Interviewer: The target is GTP cyclohydrolase from Lactobacillaceae.

Target sequence: MFENNRNRFATYGVIAQIPGELIDQVWSIIDNNLQGIFPLGQTLAFQLTNHNGTISYDYIQDNDVVASFDTDFPSDPGYPDLLLAYDDGENQTILLPDEANNN

Starting binder: SKLSEDFELALRPLDPNNWSGPYEVFVVNKKTGEIYKLGLIDADEQREIVKEAGDDIKEILKELKERGFNPEIIEEILKEL

Folding the sequences together gives this model.
């Protein structure tokens, strides 16, 4: 799951709410810090937290923070609290939690 | 919900290593899995549409249609919304 040789998308909702640099960071974390280290299922969860004025990504598994990754990007109250990555076997998409429910 | 249960808008950057844009814009039929390319949007145009339409899929699609983004497909989708 989440091999870097597949098509990658983000929903309009994601792109409307966070800067592209923070989307780049999600893919970088998957490719460089999670792949080959953790078993990656079909859905990955990333919590956004304000860590002293900048965004940190918490990789969540079964409601537990498994790993945390600091960024240099400023926090903003308009950012979502949680991002999902979904791999349907062909396409990989970053989406909001309310975009993943029901088919 | 900000998006329709039947349709979703998805974006893919032209440069897969630069998620600040520009982007290819697609509409996905969630029930059939069919994907239709609507056009190409740059970062400035995307920000304008966010300001005018917010997160309402009908208003976003109306803005895309006015800007020439595959208006025949958009019109078909708008009839279902």
């Amino acid at each position: 799951m989440f091999e870097n040789n597949r098509n990658r998308f983000a929903t309009y909702g994601v792109i409307a709410q966070i800067p592209g640099e923070l989307i780049d960071q999600v893919w970088s974390i998957i490719d460089n810090n999670l792949q080959g280290i953790f078993p990656l299922g079909q859905t990955l969860a990333f919590q956004l937290t304000n860590h002293n004025g900048t965004i940190s990504y918490d990789y969540i598994q079964d409601n537990d923070v498994v790993a945390s990754f600091d960024t240099d990007f400023p926090s903003d109250p308009g950012y979502p609290d949680l991002l999902l990555a979904y791999d349907d076997g062909e396409n990989q998409t970053i989406l909001l939690p309310d975009e993943a429910n029901n088919n | 919900s900000k998006l329709s249960e039947d349709f979703e808008l998805a974006l893919r950057p032209l440069d897969p290593n630069n998620w600040s844009g520009p982007y290819e814009v697609f509409v996905v039929n969630k029930k059939t899995g069919e994907i239709y390319k609507l056009g190409l949007i740059d970062a400035d145009e995307q920000r304008e549409i966010v300001k005018e339409a917010g997160d309402d899929i009908k208003e976003i699609l109306k803005e895309l249609k006015e800007r020439g983004f595959n208006p025949e497909i958009i019109e078909e989708i708008l009839k279902e919304l």

All structures and binding effects here are computational predictions rather than experimental measurements.

Could you check whether L11I with I60L gives the target a stronger partner than the starting design?

Designer: No, a much weaker one is predicted. Binder residue 11, on the first strand, keeps its backbone hydrogen bond to target Ala10 and still packs against target Tyr12 and Ile15. Residue 60, on the second helix, still meets that tyrosine. Side-chain shape may matter, but the contacts don't explain the loss.

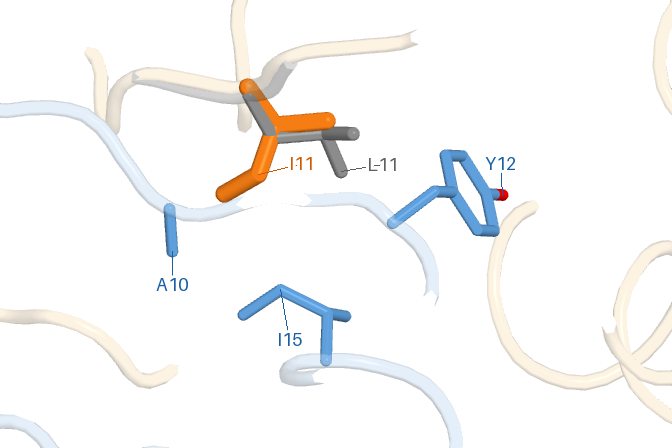
L11I beside target Ala10, Tyr12 and Ile15, with the old side chain gray, the new one orange and target residues blue. Dashes in these pictures mark polar contacts in a single prediction; the text counts only contacts that most of the models share.

Interviewer: Would L3Y with L9H hurt the binder's grip?

Designer: Yes, predicted binding weakens sharply. Binder Leu3 rests against target Glu99, whereas the tyrosine only grazes target Asn103. On the strand, the more polar His9 still touches target Tyr12 but loses leucine's backbone hydrogen bond to it, which may loosen the pairing between the chains.

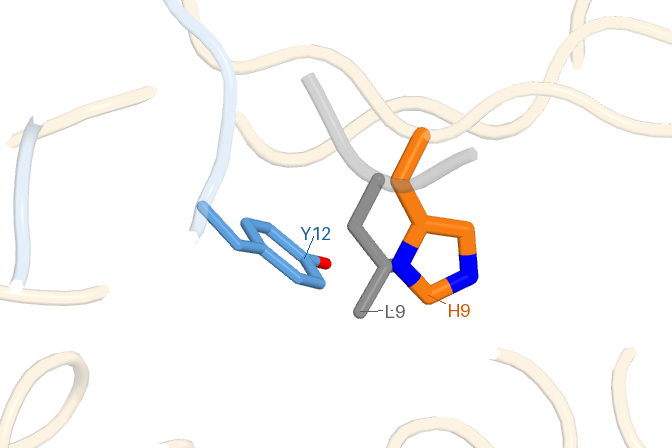
L9H beside target Tyr12.

Interviewer: Is the variant with L9Y, A10F and P13M a weaker or stronger partner?

Designer: Far weaker, the predictions suggest, with no reliable bound arrangement. In the baseline, these binder strand positions meet target Tyr12, Phe9 and, faintly, Arg8, respectively. Two new aromatic rings might crowd the strand, though no single mutation can be blamed.

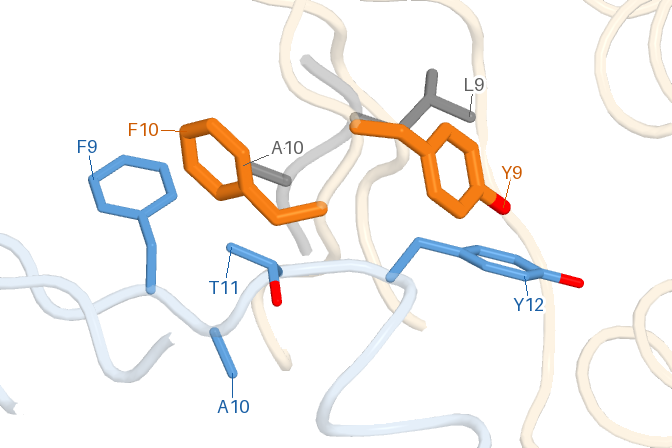
A10F and L9Y laid onto the baseline's pose, near target Phe9, Ala10, Thr11 and Tyr12.

Interviewer: Would S1R with I60W be a step backward?

Designer: Yes, modelled binding worsens greatly. The binder's first residue trades a faint contact with target Asp98 for one with target Tyr12. Binder Trp60 still packs on that tyrosine, but binder Val50 loses it while Asp55 and Ile57 gain it. The bulky indole may be rearranging the tyrosine's surroundings.

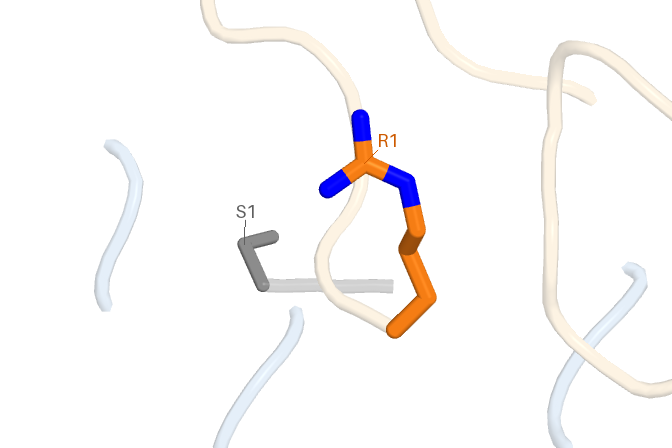
S1R with the old binder laid onto the new pose, and no target residue close enough to draw.

Interviewer: Does A10G with R12Y make a stronger partner than the baseline?

Designer: No, a far weaker one in the prediction, and its placement is uncertain. Binder Ala10 and Arg12 both lie against target Phe9, and the arginine hydrogen-bonds to target Asn7. Glycine removes a methyl group and tends to destabilize strands, while tyrosine may not reproduce arginine's bond.

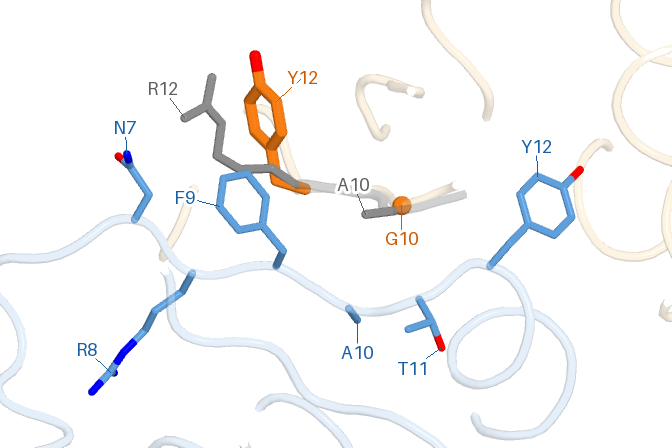
R12Y and A10G near target residues Asn7 through Tyr12.

Interviewer: Would K2I, E5L and K30Y together hurt the grip?

Designer: Yes, it is expected to weaken greatly. These binder loop residues only brush target Asp98, Asn103 and Glu99, respectively. Afterward, positions 2 and 30 have no lasting contact, Leu5 meets target Asn102, and binder Gln46 gains contacts with target Tyr12. Removing two lysines may cost attraction to this acidic target.

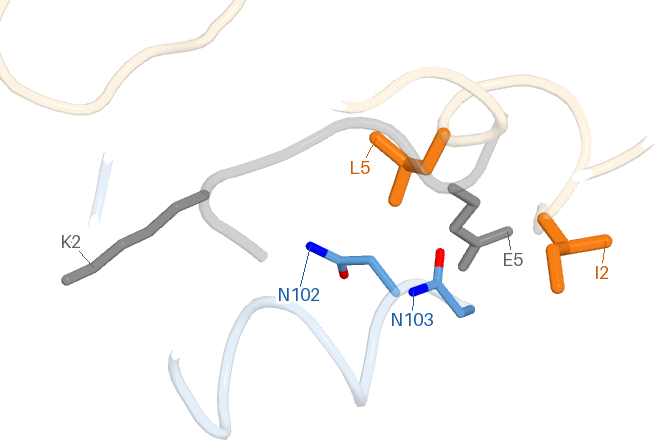
K2I and E5L near target Asn102 and Asn103, with the old binder laid onto the new pose.

Interviewer: Is the R12M and N18L variant weaker or stronger?

Designer: Weaker, by prediction. Binder Met12 packs against target Asn7 and Phe9, but cannot supply arginine's hydrogen bond to Asn7, a plausible cost. Loop residue 18 skims target Asp24 before and after, and binder Gln46 again picks up target Tyr12.

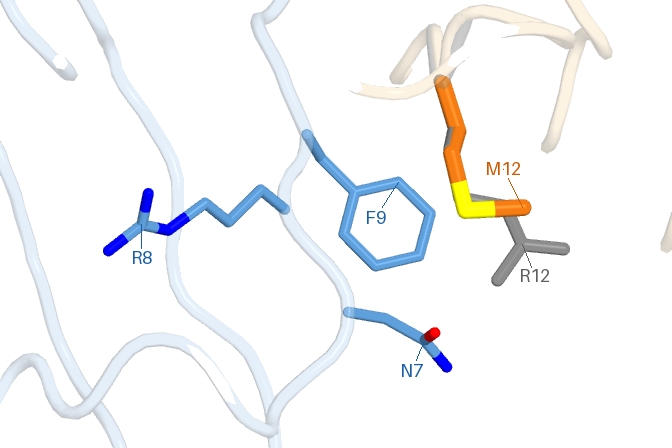
R12M beside target Asn7, Arg8 and Phe9.

Interviewer: Would R12E with I60M set the binder back?

Designer: Yes, computed binding worsens considerably. Binder Glu12 keeps the contact with target Phe9 but loses the bond to target Asn7, and it adds negative charge facing an acidic protein. Binder Met60 still meets target Tyr12, though its flexible chain may fit less snugly.

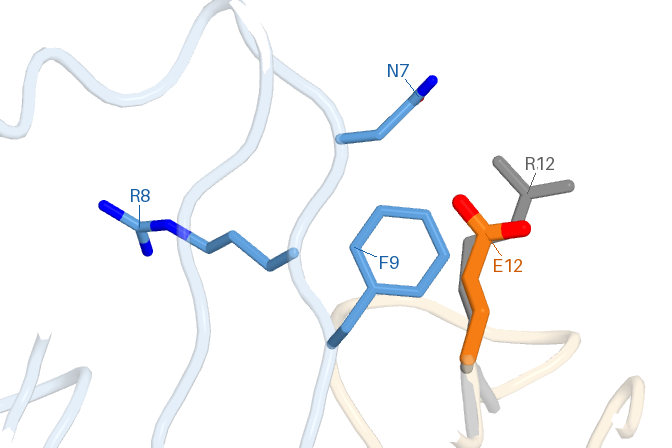
R12E beside target Asn7, Arg8 and Phe9.

Interviewer: Do N18M and K30E give the target a stronger partner?

Designer: No, a weaker one is expected. Binder Met18 remains at the fringe of target Asp24, while residue 30 loses its faint contact with target Glu99. Turning lysine into glutamate there could replace attraction with repulsion.

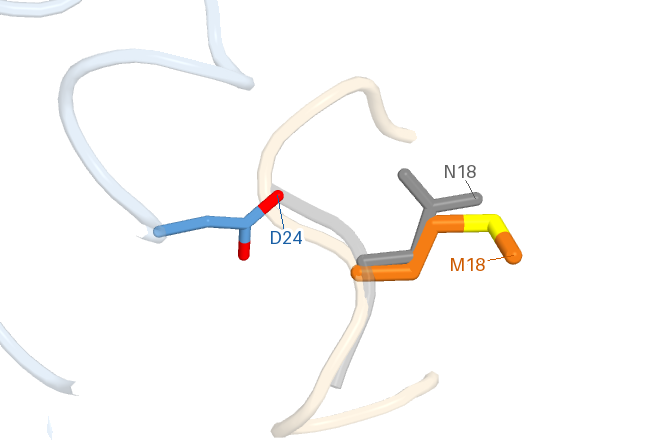
N18M beside target Asp24.

Interviewer: Would L3I, F26Y and K30T harm the binder's hold?

Designer: Yes, the modelled hold weakens. Binder positions 3 and 30 both lose touch with target Glu99, which may account for it. On the second strand, binder Tyr26 packs against target Phe9 as phenylalanine does, with no new bond from its hydroxyl.

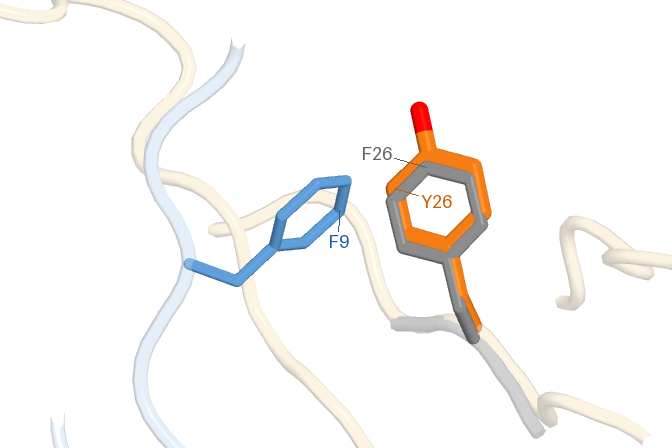
F26Y beside target Phe9.

Interviewer: Is E8R with I49K a weaker or stronger partner?

Designer: Much weaker, as modelled. Binder Glu8 lies against target Thr11, and Ile49, on the first helix, grazes target Tyr12. Neither replacement holds a contact, although binder Gln46 gains target Tyr12 and binder Arg47 gains target Ala16. Adding positive charge is apparently not enough.

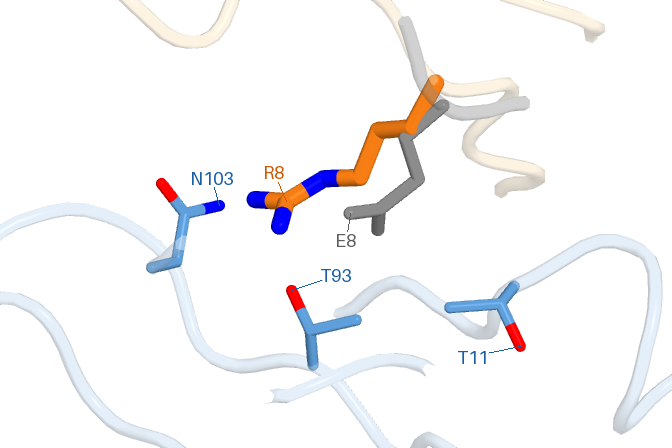
E8R near target Thr11, Thr93 and Asn103.

Interviewer: Would L9I with W19S be a step backward?

Designer: Yes, a large one for predicted binding. Binder Ile9 retains leucine's contacts with target Tyr12. In the loop, binder Trp19 spans target Arg8, Phe9, Ala10, Gly20, Ile23, Asp24 and Trp27. Serine keeps Gly20, Ile23 and the backbone bond to Asp24, and adds another bond to Asp24. Binder Ser20 and Gly54 gain bonds to target Glu21 and Tyr12, respectively. Either lost packing or isoleucine's branching could be responsible.

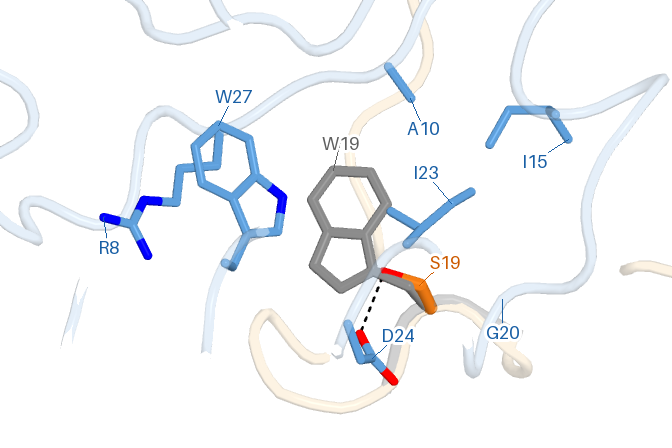
W19S among target Arg8, Ala10, Ile15, Gly20, Ile23, Asp24 and Trp27.

Interviewer: Could A10I, N18L and N70D make a stronger partner?

Designer: No, an equivalent one is predicted, so the baseline stays. Binder Ile10 reaches target Thr11 as well as Phe9, Leu18 only brushes target Asp24, and loop residue 70 stays off the interface. The strand seems to have room for a larger aliphatic group, without a net gain here.

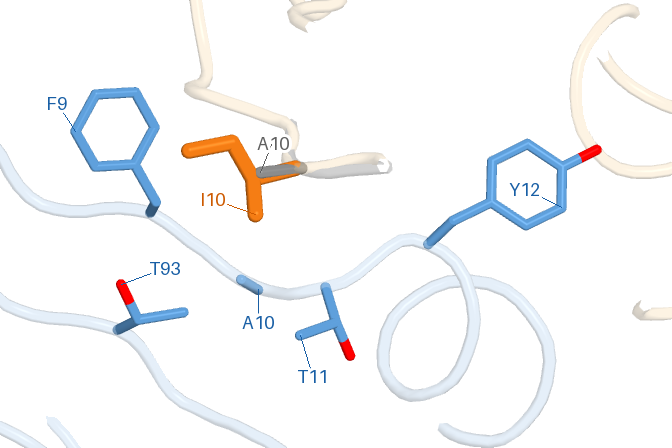
A10I near target Phe9, Thr11 and Thr93.

Interviewer: Would L11R, Q46M and I49Y hurt the grip?

Designer: Yes, the computed grip weakens severely, and no dependable pose emerges. In the baseline, binder Leu11 sits against target Tyr12 and Ile15, with helix residues Gln46 on Ile15 and Ile49 just reaching Tyr12. Burying arginine in that nonpolar cluster is probably costly, though the helix changes may contribute.

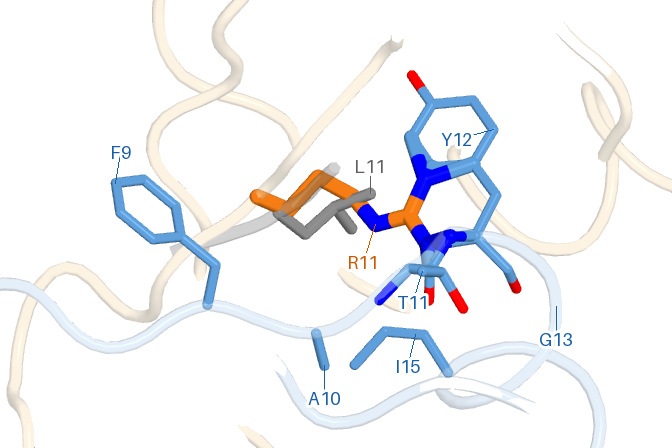
L11R near target Ala10, Tyr12 and Ile15.

Interviewer: Is the variant with A10L, N18D and E63L weaker or stronger?

Designer: Stronger, the prediction says, and all three mutations enter the baseline. Binder Leu10 covers target Phe9 and Thr11, where alanine reaches only Phe9. Binder Asp18 sits near target Asp24, an unpromising pairing of like charges, and helix residue 63 makes no lasting target contact. Leucine's packing may help, but isoleucine reaches the same residues without a gain, so the credit is unresolved.

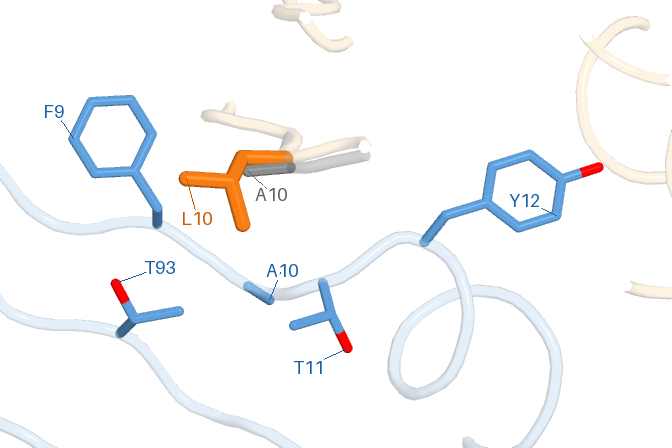
A10L near target Phe9, Thr11 and Thr93.

Interviewer: Would L11A with R12L be a step back from that baseline?

Designer: Yes, predicted binding falls steeply. Binder Ala11 keeps its backbone bond and target Ile15 but no longer reaches target Tyr12, which binder Val25 now touches. Binder Val50 loses a backbone bond to that tyrosine, and Trp19 loses target Ile15. Residue 12 meets target Phe9 either way. Shrinking Leu11 probably leaves the cluster underfilled.

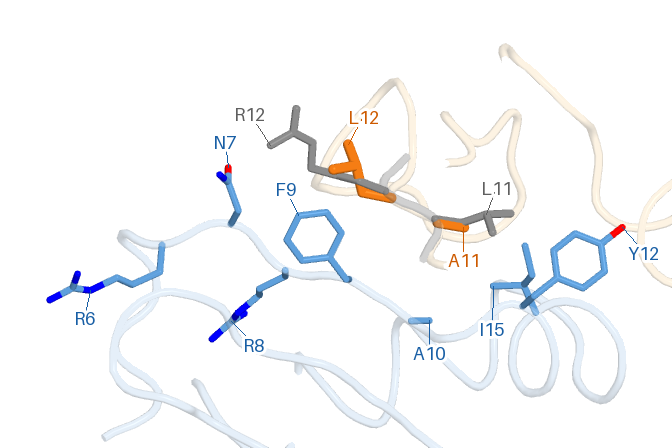
L11A and R12L near target Asn7, Phe9, Ala10, Tyr12 and Ile15.

Interviewer: Do E8K, L11I and I60D offer the target a stronger partner?

Designer: No, a much weaker one is computed. Binder residue 8 loses what is now a faint contact with target Thr11, while Ile11 keeps leucine's contacts. Binder Asp60 puts a charge against target Tyr12, likely a poor substitute for hydrophobic packing, and binder Val50 loses its bond to that tyrosine.

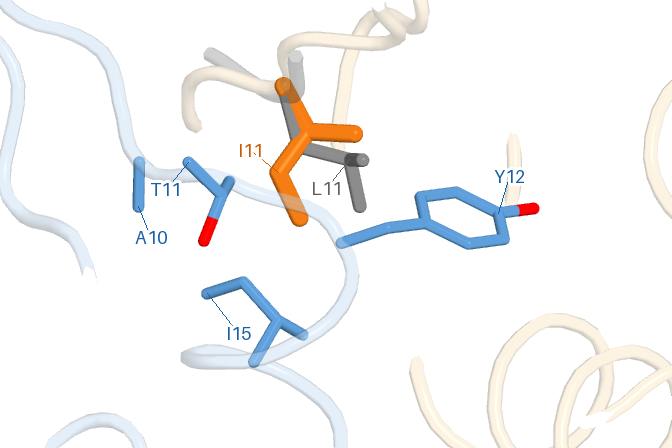
L11I near target Ala10, Thr11, Tyr12 and Ile15.

Interviewer: Would R12W, N17R and D18K hurt the binder's grip?

Designer: Yes, expected binding drops sharply, with no trustworthy pose. In the baseline, binder Arg12 lies on target Phe9, and loop residues 17 and 18 sit near target Asp24. Positive charges look suitable there, but they may disturb the loop, or tryptophan may crowd the strand.

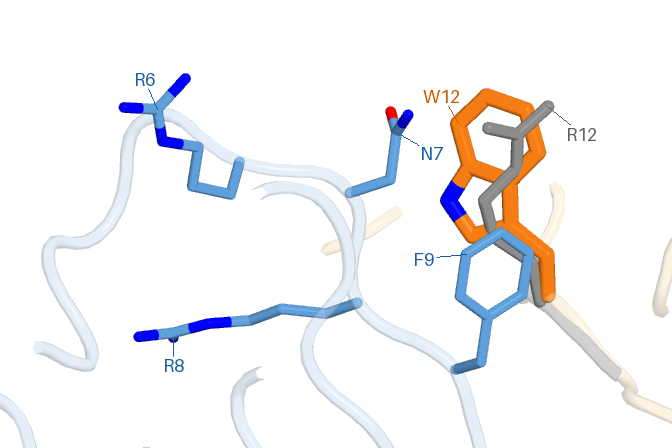
R12W near target Arg6, Asn7, Arg8 and Phe9.

Interviewer: Is E8I with W19S a weaker or stronger partner?

Designer: Stronger in the prediction, and both mutations are kept. Binder Ile8 packs against target Thr11 and Glu99, where glutamate only grazes Thr11, and it removes a negative charge. Binder Ser19 again trades broad packing for an extra hydrogen bond to target Asp24, and binder Gly54 bonds to target Tyr12. W19S fares badly alongside L9I on the earlier baseline, so the large ring seems dispensable here, but serine itself may not be the source of the gain.

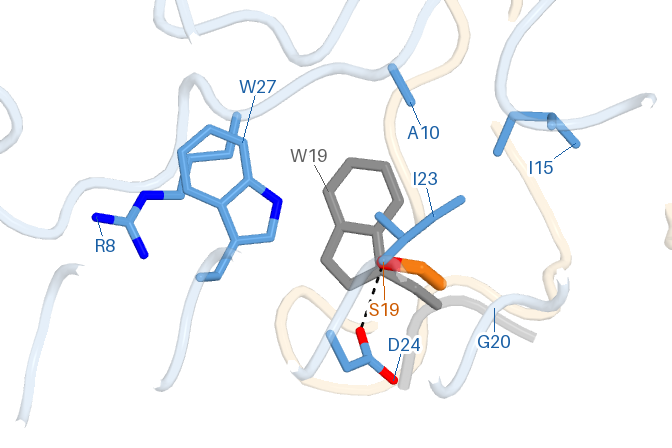
W19S among target Arg8, Ala10, Ile15, Gly20, Ile23, Asp24 and Trp27.

Interviewer: Which design comes out best overall?

Designer: That one, carrying E8I, A10L, N18D, W19S and E63L. It is predicted to bind far better than the start, with a confidently modelled interface.

Final binder: SKLSEDFILLLRPLDPNDSSGPYEVFVVNKKTGEIYKLGLIDADEQREIVKEAGDDIKEILKLLKERGFNPEIIEEILKEL

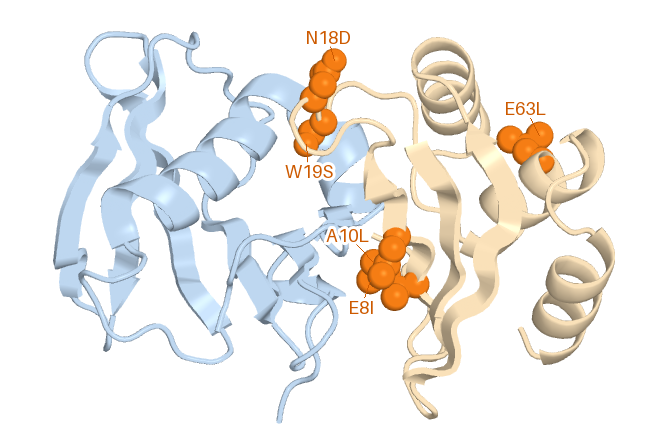
The final complex, with the target pale blue, the binder pale orange and side chains that differ from the start as orange spheres.

Interviewer: What does this target want from a binder?

Designer: The predictions favor a strand that pairs with the target's backbone, with binder Leu9 bonding to target Tyr12 and binder Leu11 to target Ala10. They favor medium-sized aliphatic side chains along it: isoleucine at 8 against target Thr11 and Glu99, leucine at 10 over target Phe9 and Thr11, and leucines at 9 and 11. Binder Arg12 adds packing on target Phe9, alongside binder Phe26, and a hydrogen bond to target Asn7.

They also favor a largely nonpolar enclosure for target Tyr12, completed by binder Ile49, Val50 and Ile60, with binder Tyr23 and Gln46 on target Ile15. At binder position 19, serine's bonds to target Asp24 can suffice in the right context.

The predictions disfavor variants that replace binder Leu9, Leu11, Arg12 or Ile60, even conservatively, or that remove Lys30 near target Glu99. The same goes for new aromatic bulk on the first strand, positive charge at 8, and charges in the cluster around target Tyr12. Because every variant combines mutations, these preferences remain inferences about the individual positions.